# Side-chain substitutions in a minibinder against TrmO

The starting design was a 92-residue minibinder modelled with its β-strands against a proline-rich surface of bacterial TrmO, the tRNA (N6-threonylcarbamoyladenosine(37)-N6)-methyltransferase.

Target sequence: MTGPLRLTPVGVVRSPYKEPADLPPPAFAPRGFFERSTGTIEVRPEYAPALDRLEEYSHIVVLFQFHKAGPAKLKAVPPGETRERGIFATRSPHRPNPVGMTVLRLLRRDGAVLEVSGLDLVDGTPVLDIKPYTRRDRKSRIRTPGGPKSGRPAR

Starting binder sequence: GKREISVPLKEFKPPKIGNLTLATVKDIKSPSGEPLRVFIMPLDADDPADPKEYKLIVINENTRLLAERILTKDEVKSILSKKGGTLKVIIS

The predicted pose of the binder on its target:
Amino acid sequence: MTGPLRLTPVGVVRSPYKEPADLPPPAFAPRGFFERSTGTIEVRPEYAPALDRLEEYSHIVVLFQFHKAGPAKLKAVPPGETRERGIFATRSPHRPNPVGMTVLRLLRRDGAVLEVSGLDLVDGTPVLDIKPYTRRDRKSRIRTPGGPKSGRPAR
Amino acid sequence: GKREISVPLKEFKPPKIGNLTLATVKDIKSPSGEPLRVFIMPLDADDPADPKEYKLIVINENTRLLAERILTKDEVKSILSKKGGTLKVIIS
């Protein structure tokens, strides 16, 4: 048996959203709202070499901690729905390991500071990992429940 | 069904009008005691420096019910300049 899982943040988010309640629910925000939402990720200086050439990618995947999440739940009703789902079938922060994922546009890198847009994270959010967003991350022909029922086949 | 509520605006915390990107009010309650949050966000992505319309969103924190209303620039300016006013919205 290995010891407990430990993740040490590699950086921190700086954003205009000071508390979780400051974030508009993404599903109800006007089109383009978050695309204009900017801020930075301040990577710890010892990890600055790990950012070399990250700016060659237009978008990055950011894994982060929902550091203000409440107690874990195993089921929740997502925003805009009326029935419960198992927590892993939601994006709720109130999950057993409060890890989140978002894709941000990388505008610029200045040393250990990344300027980003698409920002939907609270100020002070711990960043756990950063990966480039690539074409292999884009899937076509996905099925999402609650969307239009147009008869299009799922893959 | 639908109901109309009055949303108190006294702790509405806007940025300066003109370059408004987000205004919000937290820690408010409906007349029946429901906890609410309010957001005002610009709609005009093509000219973010001078939006002509805004989207108002009112969220009930307990039930996750949502009300929304489209506001003109003049309505937002009026709302943000008021002290102690209310805004009426329809929720379901």
């Amino acid at each position: 048996m290995t010891g407990p899982l430990r993740l040490t943040p590699v950086g921190v988010v700086r954003s205009p959203y000071k508390e979780p309640a400051d974030l508009p629910p993404p599903a109800f925000a006007p089109r383009g709202f978050f695309e204009r939402s900017t801020g930075t990720i301040e990577v710890r200086p010892e990890y600055a070499p790990a950012l070399d050439r990250l700016e060659e990618y237009s978008h990055i995947v950011v894994l982060f901690q929902f550091h203000k999440a409440g107690p874990a739940k195993l089921k929740a009703v997502p925003p805009g729905e009326t029935r419960e789902r198992g927590i892993f079938a939601t994006r709720s922060p109130h999950r057993p390991n409060p890890v989140g994922m978002t894709v941000l546009r990388l505008l610029r890198r200045d040393g250990a500071v990344l300027e980003v847009s698409g920002l939907d994270l609270v100020d002070g959010t711990p960043v756990l990992d950063i990966k480039p967003y690539t074409r292999r991350d884009r899937k076509s022909r996905i099925r999402t429940p609650g969307g239009p029922k147009s008869g299009r086949p799922a893959r | 069904g639908k109901r109309e509520i009055s949303v108190p605006l006294k702790e509405f915390k806007p940025p300066k009008i003109g370059n408004l990107t987000l205004a919000t009010v937290k820690d408010i309650k409906s007349p029946s005691g429901e906890p609410l949050r309010v957001f005002i966000m610009p709609l005009d992505a093509d000219d973010p420096a001078d939006p002509k319309e805004y989207k108002l969103i009112v969220i009930n924190e307990n039930t996750r019910l949502l009300a929304e209303r489209i506001l003109t620039k003049d309505e937002v300016k009026s709302i943000l300049s008021k002290k102690g006013g209310t805004l009426k919205v329809i929720i379901s």

At the centre, binder Phe39 lay against target Asp22, Leu23, Pro24 and Pro25, while binder Met41 met Pro24, Ala29, Pro30 and Phe33. Binder Ile57 and Leu66 covered target Phe28, and binder Ile59, Leu43 and Pro48 touched target Pro25, Pro30 and Arg36, respectively. Binder Arg37 and Lys55 hydrogen-bonded to the target backbone at Ala21 and Phe28, and binder Lys26 formed a salt bridge with target Asp22.

All structures and outcomes described here were computed, and none was tested experimentally. Each candidate was made from the parent, the best design at that point.

## 1. P48W and L66F

Larger aromatic residues replaced binder Pro48, beside target Arg36, and Leu66, beside target Phe28. With both, the binder was predicted to hold the target far more loosely than the parent did. No reliable pose emerged; crowding was plausible, but neither substitution could be blamed individually.

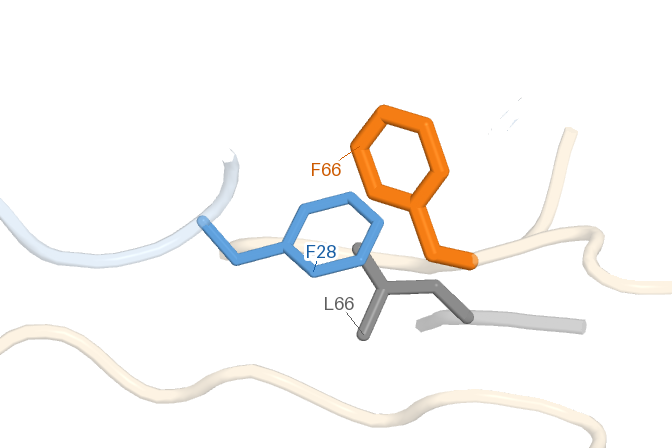
L66F beside target Phe28, with the old side chain gray, the new one orange and target residues blue. Each close-up shows one of several predicted models, with close polar atoms joined by dashes; the discussion ignores those that don't recur across predictions.

## 2. M41F and L66I

Binder Met41, which touched target Pro24, Ala29, Pro30 and Phe33, became phenylalanine, and Leu66, on target Phe28, became isoleucine. Predicted binding strength was lower than for the parent. The placement was uncertain, perhaps because a rigid ring or a β-branched chain kept the hydrophobicity without the right shape.

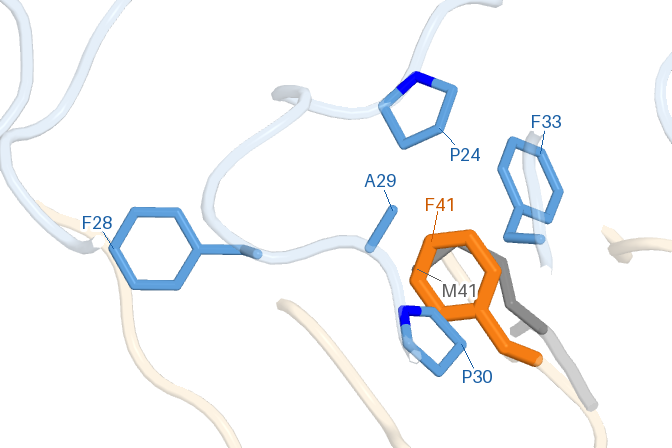
M41F with target Pro24, Phe28, Ala29, Pro30 and Phe33.

## 3. F39I and L66F

This candidate removed the binder's Phe39 ring from target residues Asp22 to Pro25 and added a ring at Leu66, beside target Phe28. The changes greatly decreased computed affinity. No dependable contacts could be assigned, although isoleucine probably covered the target prolines less well than a flat ring.

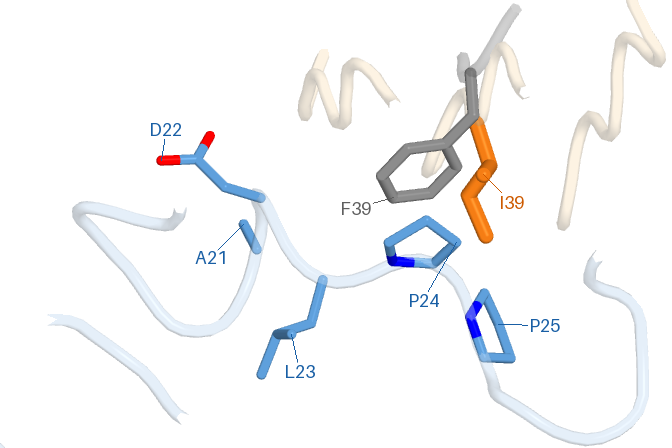
F39I laid onto the parent's pose, with target Ala21 to Pro25.

## 4. L66F

Binder Leu66, which rested on target Phe28, became phenylalanine on its own. According to the prediction, this variant bound worse than the parent. Its pose was unresolved, giving no evidence of useful ring stacking. The loss was smaller than in candidates 1 and 3, suggesting that P48W and F39I had each added harm there.

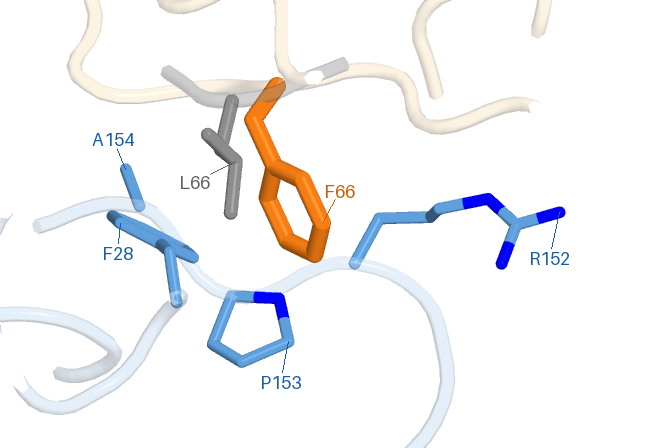
L66F with target Phe28, Arg152, Pro153 and Ala154.

## 5. I57M

Binder Ile57, another neighbour of target Phe28, became the unbranched methionine. In the model, binding appeared essentially unaffected, and the parent was retained. Met57 still touched Phe28, while binder Thr63 gained target Pro79 and binder Met41 lost target Ala29. A flexible hydrophobic chain of similar size apparently served equally well.

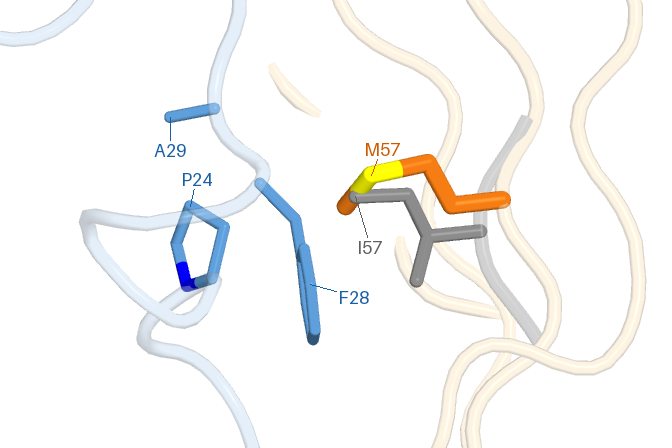
I57M with target Pro24, Phe28 and Ala29.

## 6. K26E

This substitution reversed the charge of binder Lys26, the salt-bridge partner of target Asp22. The candidate was predicted to bind about as tightly as the parent and was not kept. The pose shifted, Glu26 had no persistent partner, and binder Pro48 left target Arg36. The bridge was apparently dispensable, as is common when water competes for charged groups.

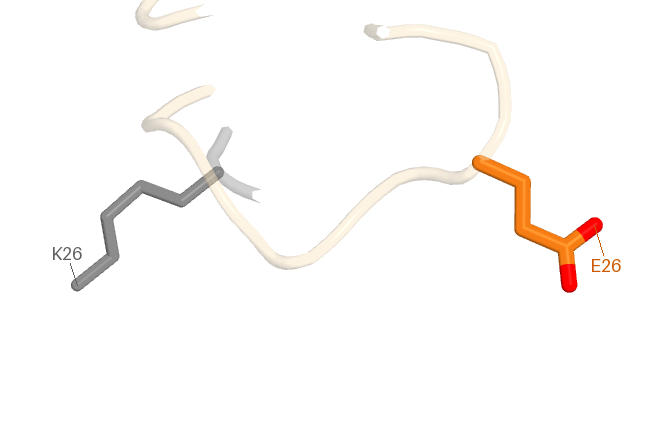
K26E with the parent laid onto the new pose and no target residue near enough to draw.

## 7. F39V

Binder Phe39, spanning target Asp22 to Pro25, was shortened to valine. Computed binding strength fell far below the parent's, and no reliable pose remained. Together with candidate 3, this suggested that small branched chains could not replace an aromatic face, which packs well against proline rings.

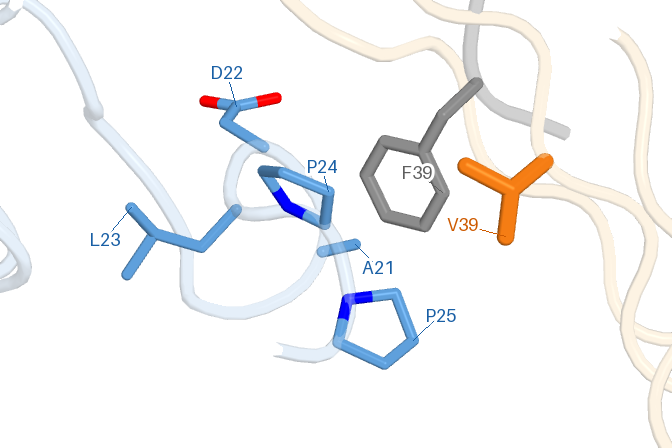
F39V with target Ala21 to Pro25.

## 8. L66K

Lysine replaced binder Leu66 next to target Phe28. The change decreased predicted affinity and left the binding geometry uncertain. Lysine can interact favourably with aromatic rings, but like phenylalanine it may have lacked leucine's compact nonpolar fit.

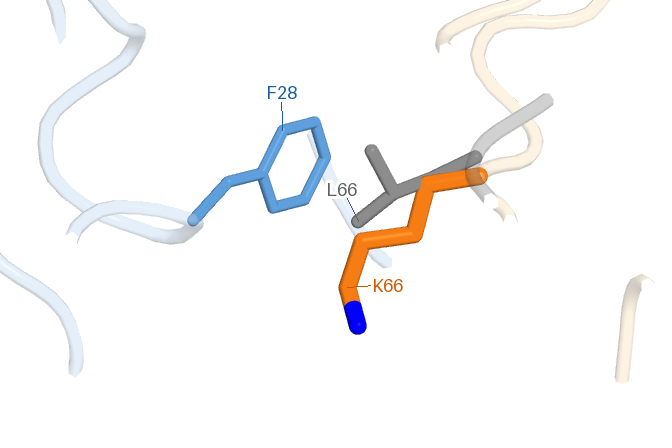
L66K beside target Phe28.

## 9. K26Y and L66M

Binder Lys26, paired with target Asp22, became tyrosine, and Leu66, on target Phe28, became methionine. The prediction had this variant binding worse than the parent.

In a shifted pose, Tyr26 found no lasting contact, while Met66 touched target Pro25 and Phe28. Binder Lys16 gained a salt bridge to target Glu19, and binder Ile17 and Ala23 reached target Asp22 and Phe33, respectively. These added contacts did not explain the loss.

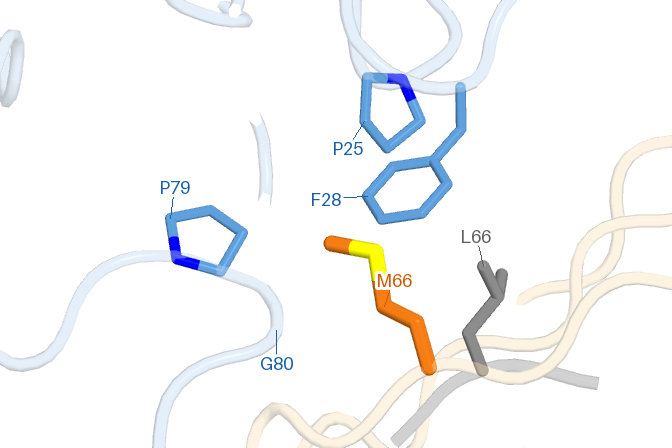
L66M with target Pro25, Phe28, Pro79 and Gly80.

## 10. M41T and P48W

Threonine replaced binder Met41 among target Pro24, Ala29, Pro30 and Phe33, and tryptophan replaced Pro48 beside target Arg36. When modelled, the pair appeared to impair binding. The binder could not be placed with confidence. Short, polar threonine may have underfilled the patch, although its effect was not isolated.

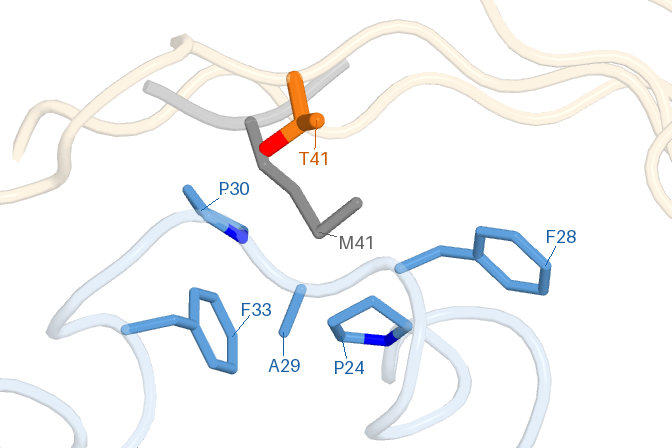
M41T with target Pro24, Phe28, Ala29, Pro30 and Phe33.

## 11. R37Q and R64Y

Binder Arg37, which touched target Ala21 and hydrogen-bonded to its backbone, became glutamine; binder Arg64, which grazed target Pro79, became tyrosine. This candidate was predicted to bind more loosely, with no well-defined pose. Glutamine may have been too short to keep the hydrogen bond, but either substitution could have been responsible.

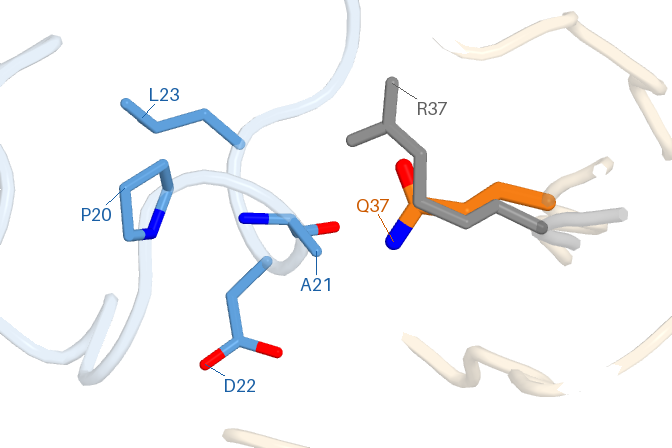
R37Q laid onto the parent's pose, with target Pro20 to Leu23.

## 12. M41Q

Binder Met41, on target Pro24, Ala29, Pro30 and Phe33, became glutamine, which has a similar length but a polar tip. Modelled binding strength seemed lower than for the parent. The pose was unresolved. Alongside the phenylalanine and threonine variants, this suggested a preference for a chain both flexible and nonpolar.

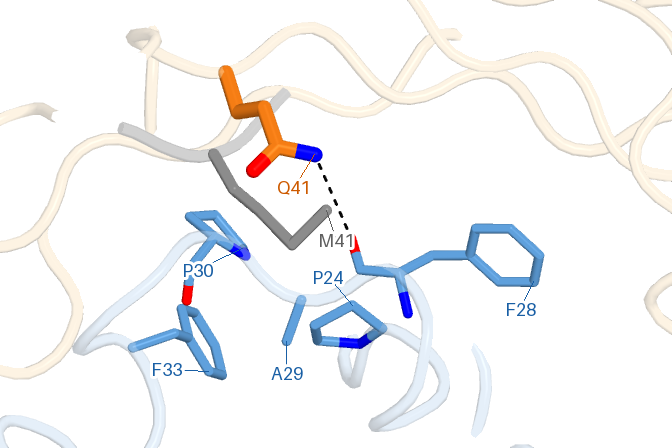
M41Q with target Pro24, Phe28, Ala29, Pro30 and Phe33.

## 13. A45R

Binder Ala45, a loop residue that only brushed target Arg36, became arginine. The change increased predicted affinity, and this candidate became the parent. Arg45 still made only marginal contact with Arg36, while binder Thr63 gained target Pro79. That gain had also appeared without benefit in candidate 5, so the contacts offered no clear explanation.

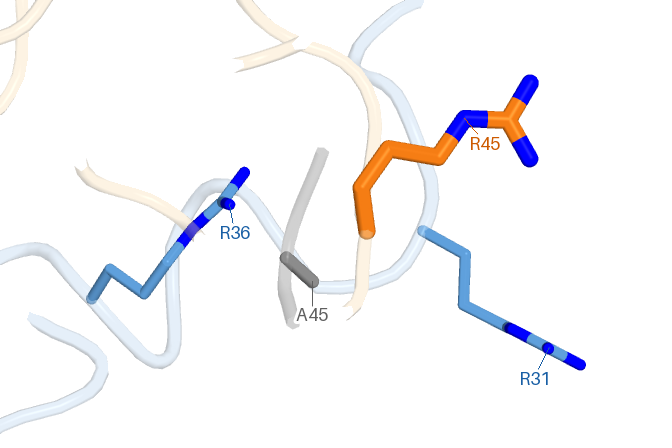
A45R with target Arg31 and Arg36.

## 14. F39W and M41Y

Binder Phe39, now on target Leu23, Pro24 and Pro25, became tryptophan, and Met41, on target Pro24, Ala29, Pro30 and Phe33, became tyrosine. According to the prediction, the variant bound far worse than its parent. No trustworthy pose emerged; two enlarged neighbours on one strand face may have overfilled the interface.

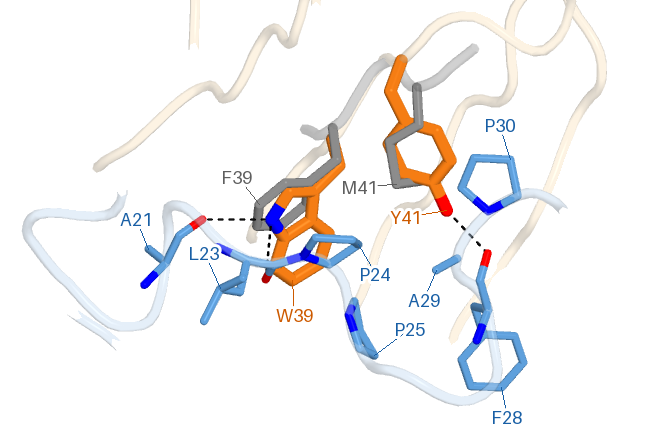
F39W and M41Y with target residues including Leu23, Pro24, Pro25 and Pro30.

## 15. L22M and I59V

Binder Leu22, which in the parent touched target Tyr17 and Pro24, became methionine, and Ile59, on target Pro25 and Phe28, became valine. Modelled together, they appeared to enhance binding, and both were carried forward. Met22 kept Pro24 and exchanged Tyr17 for target Phe33, while Val59 kept both partners. Methionine's flexibility may have improved the fit, but neither substitution was tested alone.

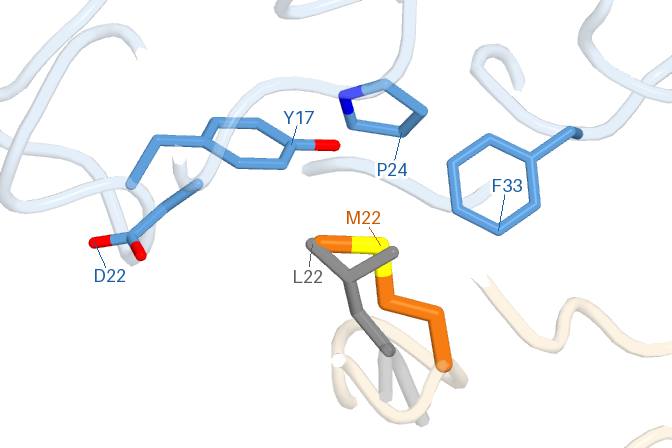
L22M with target Tyr17, Asp22, Pro24 and Phe33.

## 16. P42H and L43P

Binder Pro42, in glancing contact with target Pro30 and Phe33, became histidine, and Leu43, on target Pro30, became proline. The candidate was predicted to bind much more loosely, and its placement was uncertain. Because proline restricts the backbone and lacks an amide hydrogen, moving it may have distorted the end of the strand carrying Phe39 and Met41.

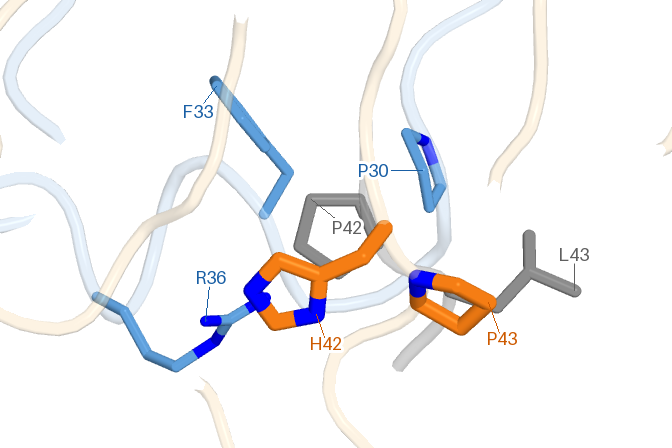
P42H and L43P with target Pro30, Phe33 and Arg36.

## 17. P15I

Binder Pro15, a strand residue with no consistent target contact, became isoleucine. Predicted binding strength was higher than for the parent, and the substitution was kept. Ile15 lay against target Pro16 and Asp22. Binder Thr63 gained target Phe28, while binder Leu20 and Ile57 lost target Ser37 and Phe28, respectively. Isoleucine probably extended the contact surface and suited the strand better than proline.

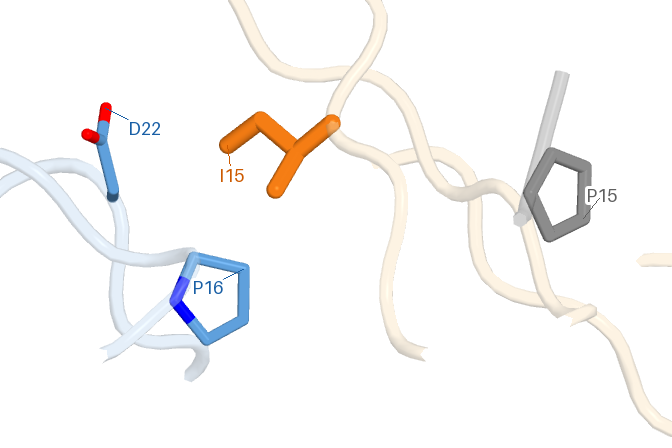
P15I with the parent laid onto the new pose, beside target Pro16 and Asp22.

## The final design

Candidate 17 was the best overall. It carried P15I, L22M, A45R and I59V and was predicted to bind far better than the starting design.

Final binder sequence: GKREISVPLKEFKPIKIGNLTMATVKDIKSPSGEPLRVFIMPLDRDDPADPKEYKLIVVNENTRLLAERILTKDEVKSILSKKGGTLKVIIS

In its confidently modelled interface, binder Arg45 formed a salt bridge with target Glu35, and binder Pro42 and Asp44 made backbone hydrogen bonds to target Arg36. Binder Lys13 paired with target Glu19 and Asp22, and binder Lys26 with Glu19.

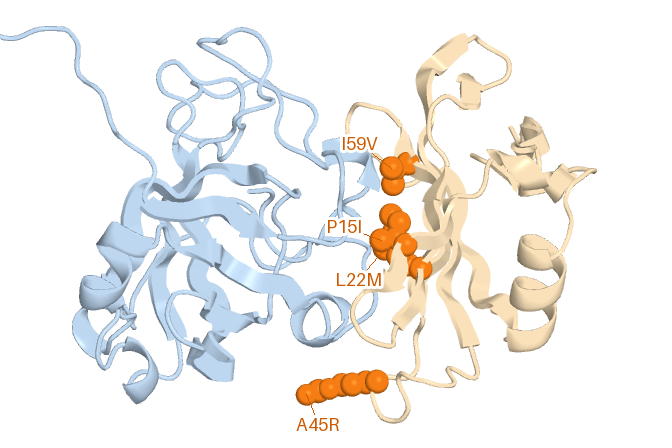
The final complex, with the target pale blue, the binder pale orange and side chains that differ from the start as orange spheres.

## What the target wants from a binder

The predictions favoured a closely fitted nonpolar surface over target Pro24, Pro25, Phe28, Pro30 and Phe33. On the binder, this meant phenylalanine at position 39, flexible methionine at 41 and leucine at 66, with Pro42 and Leu43 preserved and Lys55 reaching the target backbone. Gains came around this core, from isoleucine at 15, arginine at 45, and methionine at 22 combined with valine at 59. Methionine at 57 and glutamate at 26 were tolerated.

The predictions disfavoured small branched residues at binder position 39, polar ones at 41, and a ring or positive charge at 66. Paired substitutions that enlarged the core, put tryptophan at 48, moved the proline from 42 or replaced Arg37 and Arg64 also fared poorly. Overall, they favoured keeping the central fit intact and refining its edges.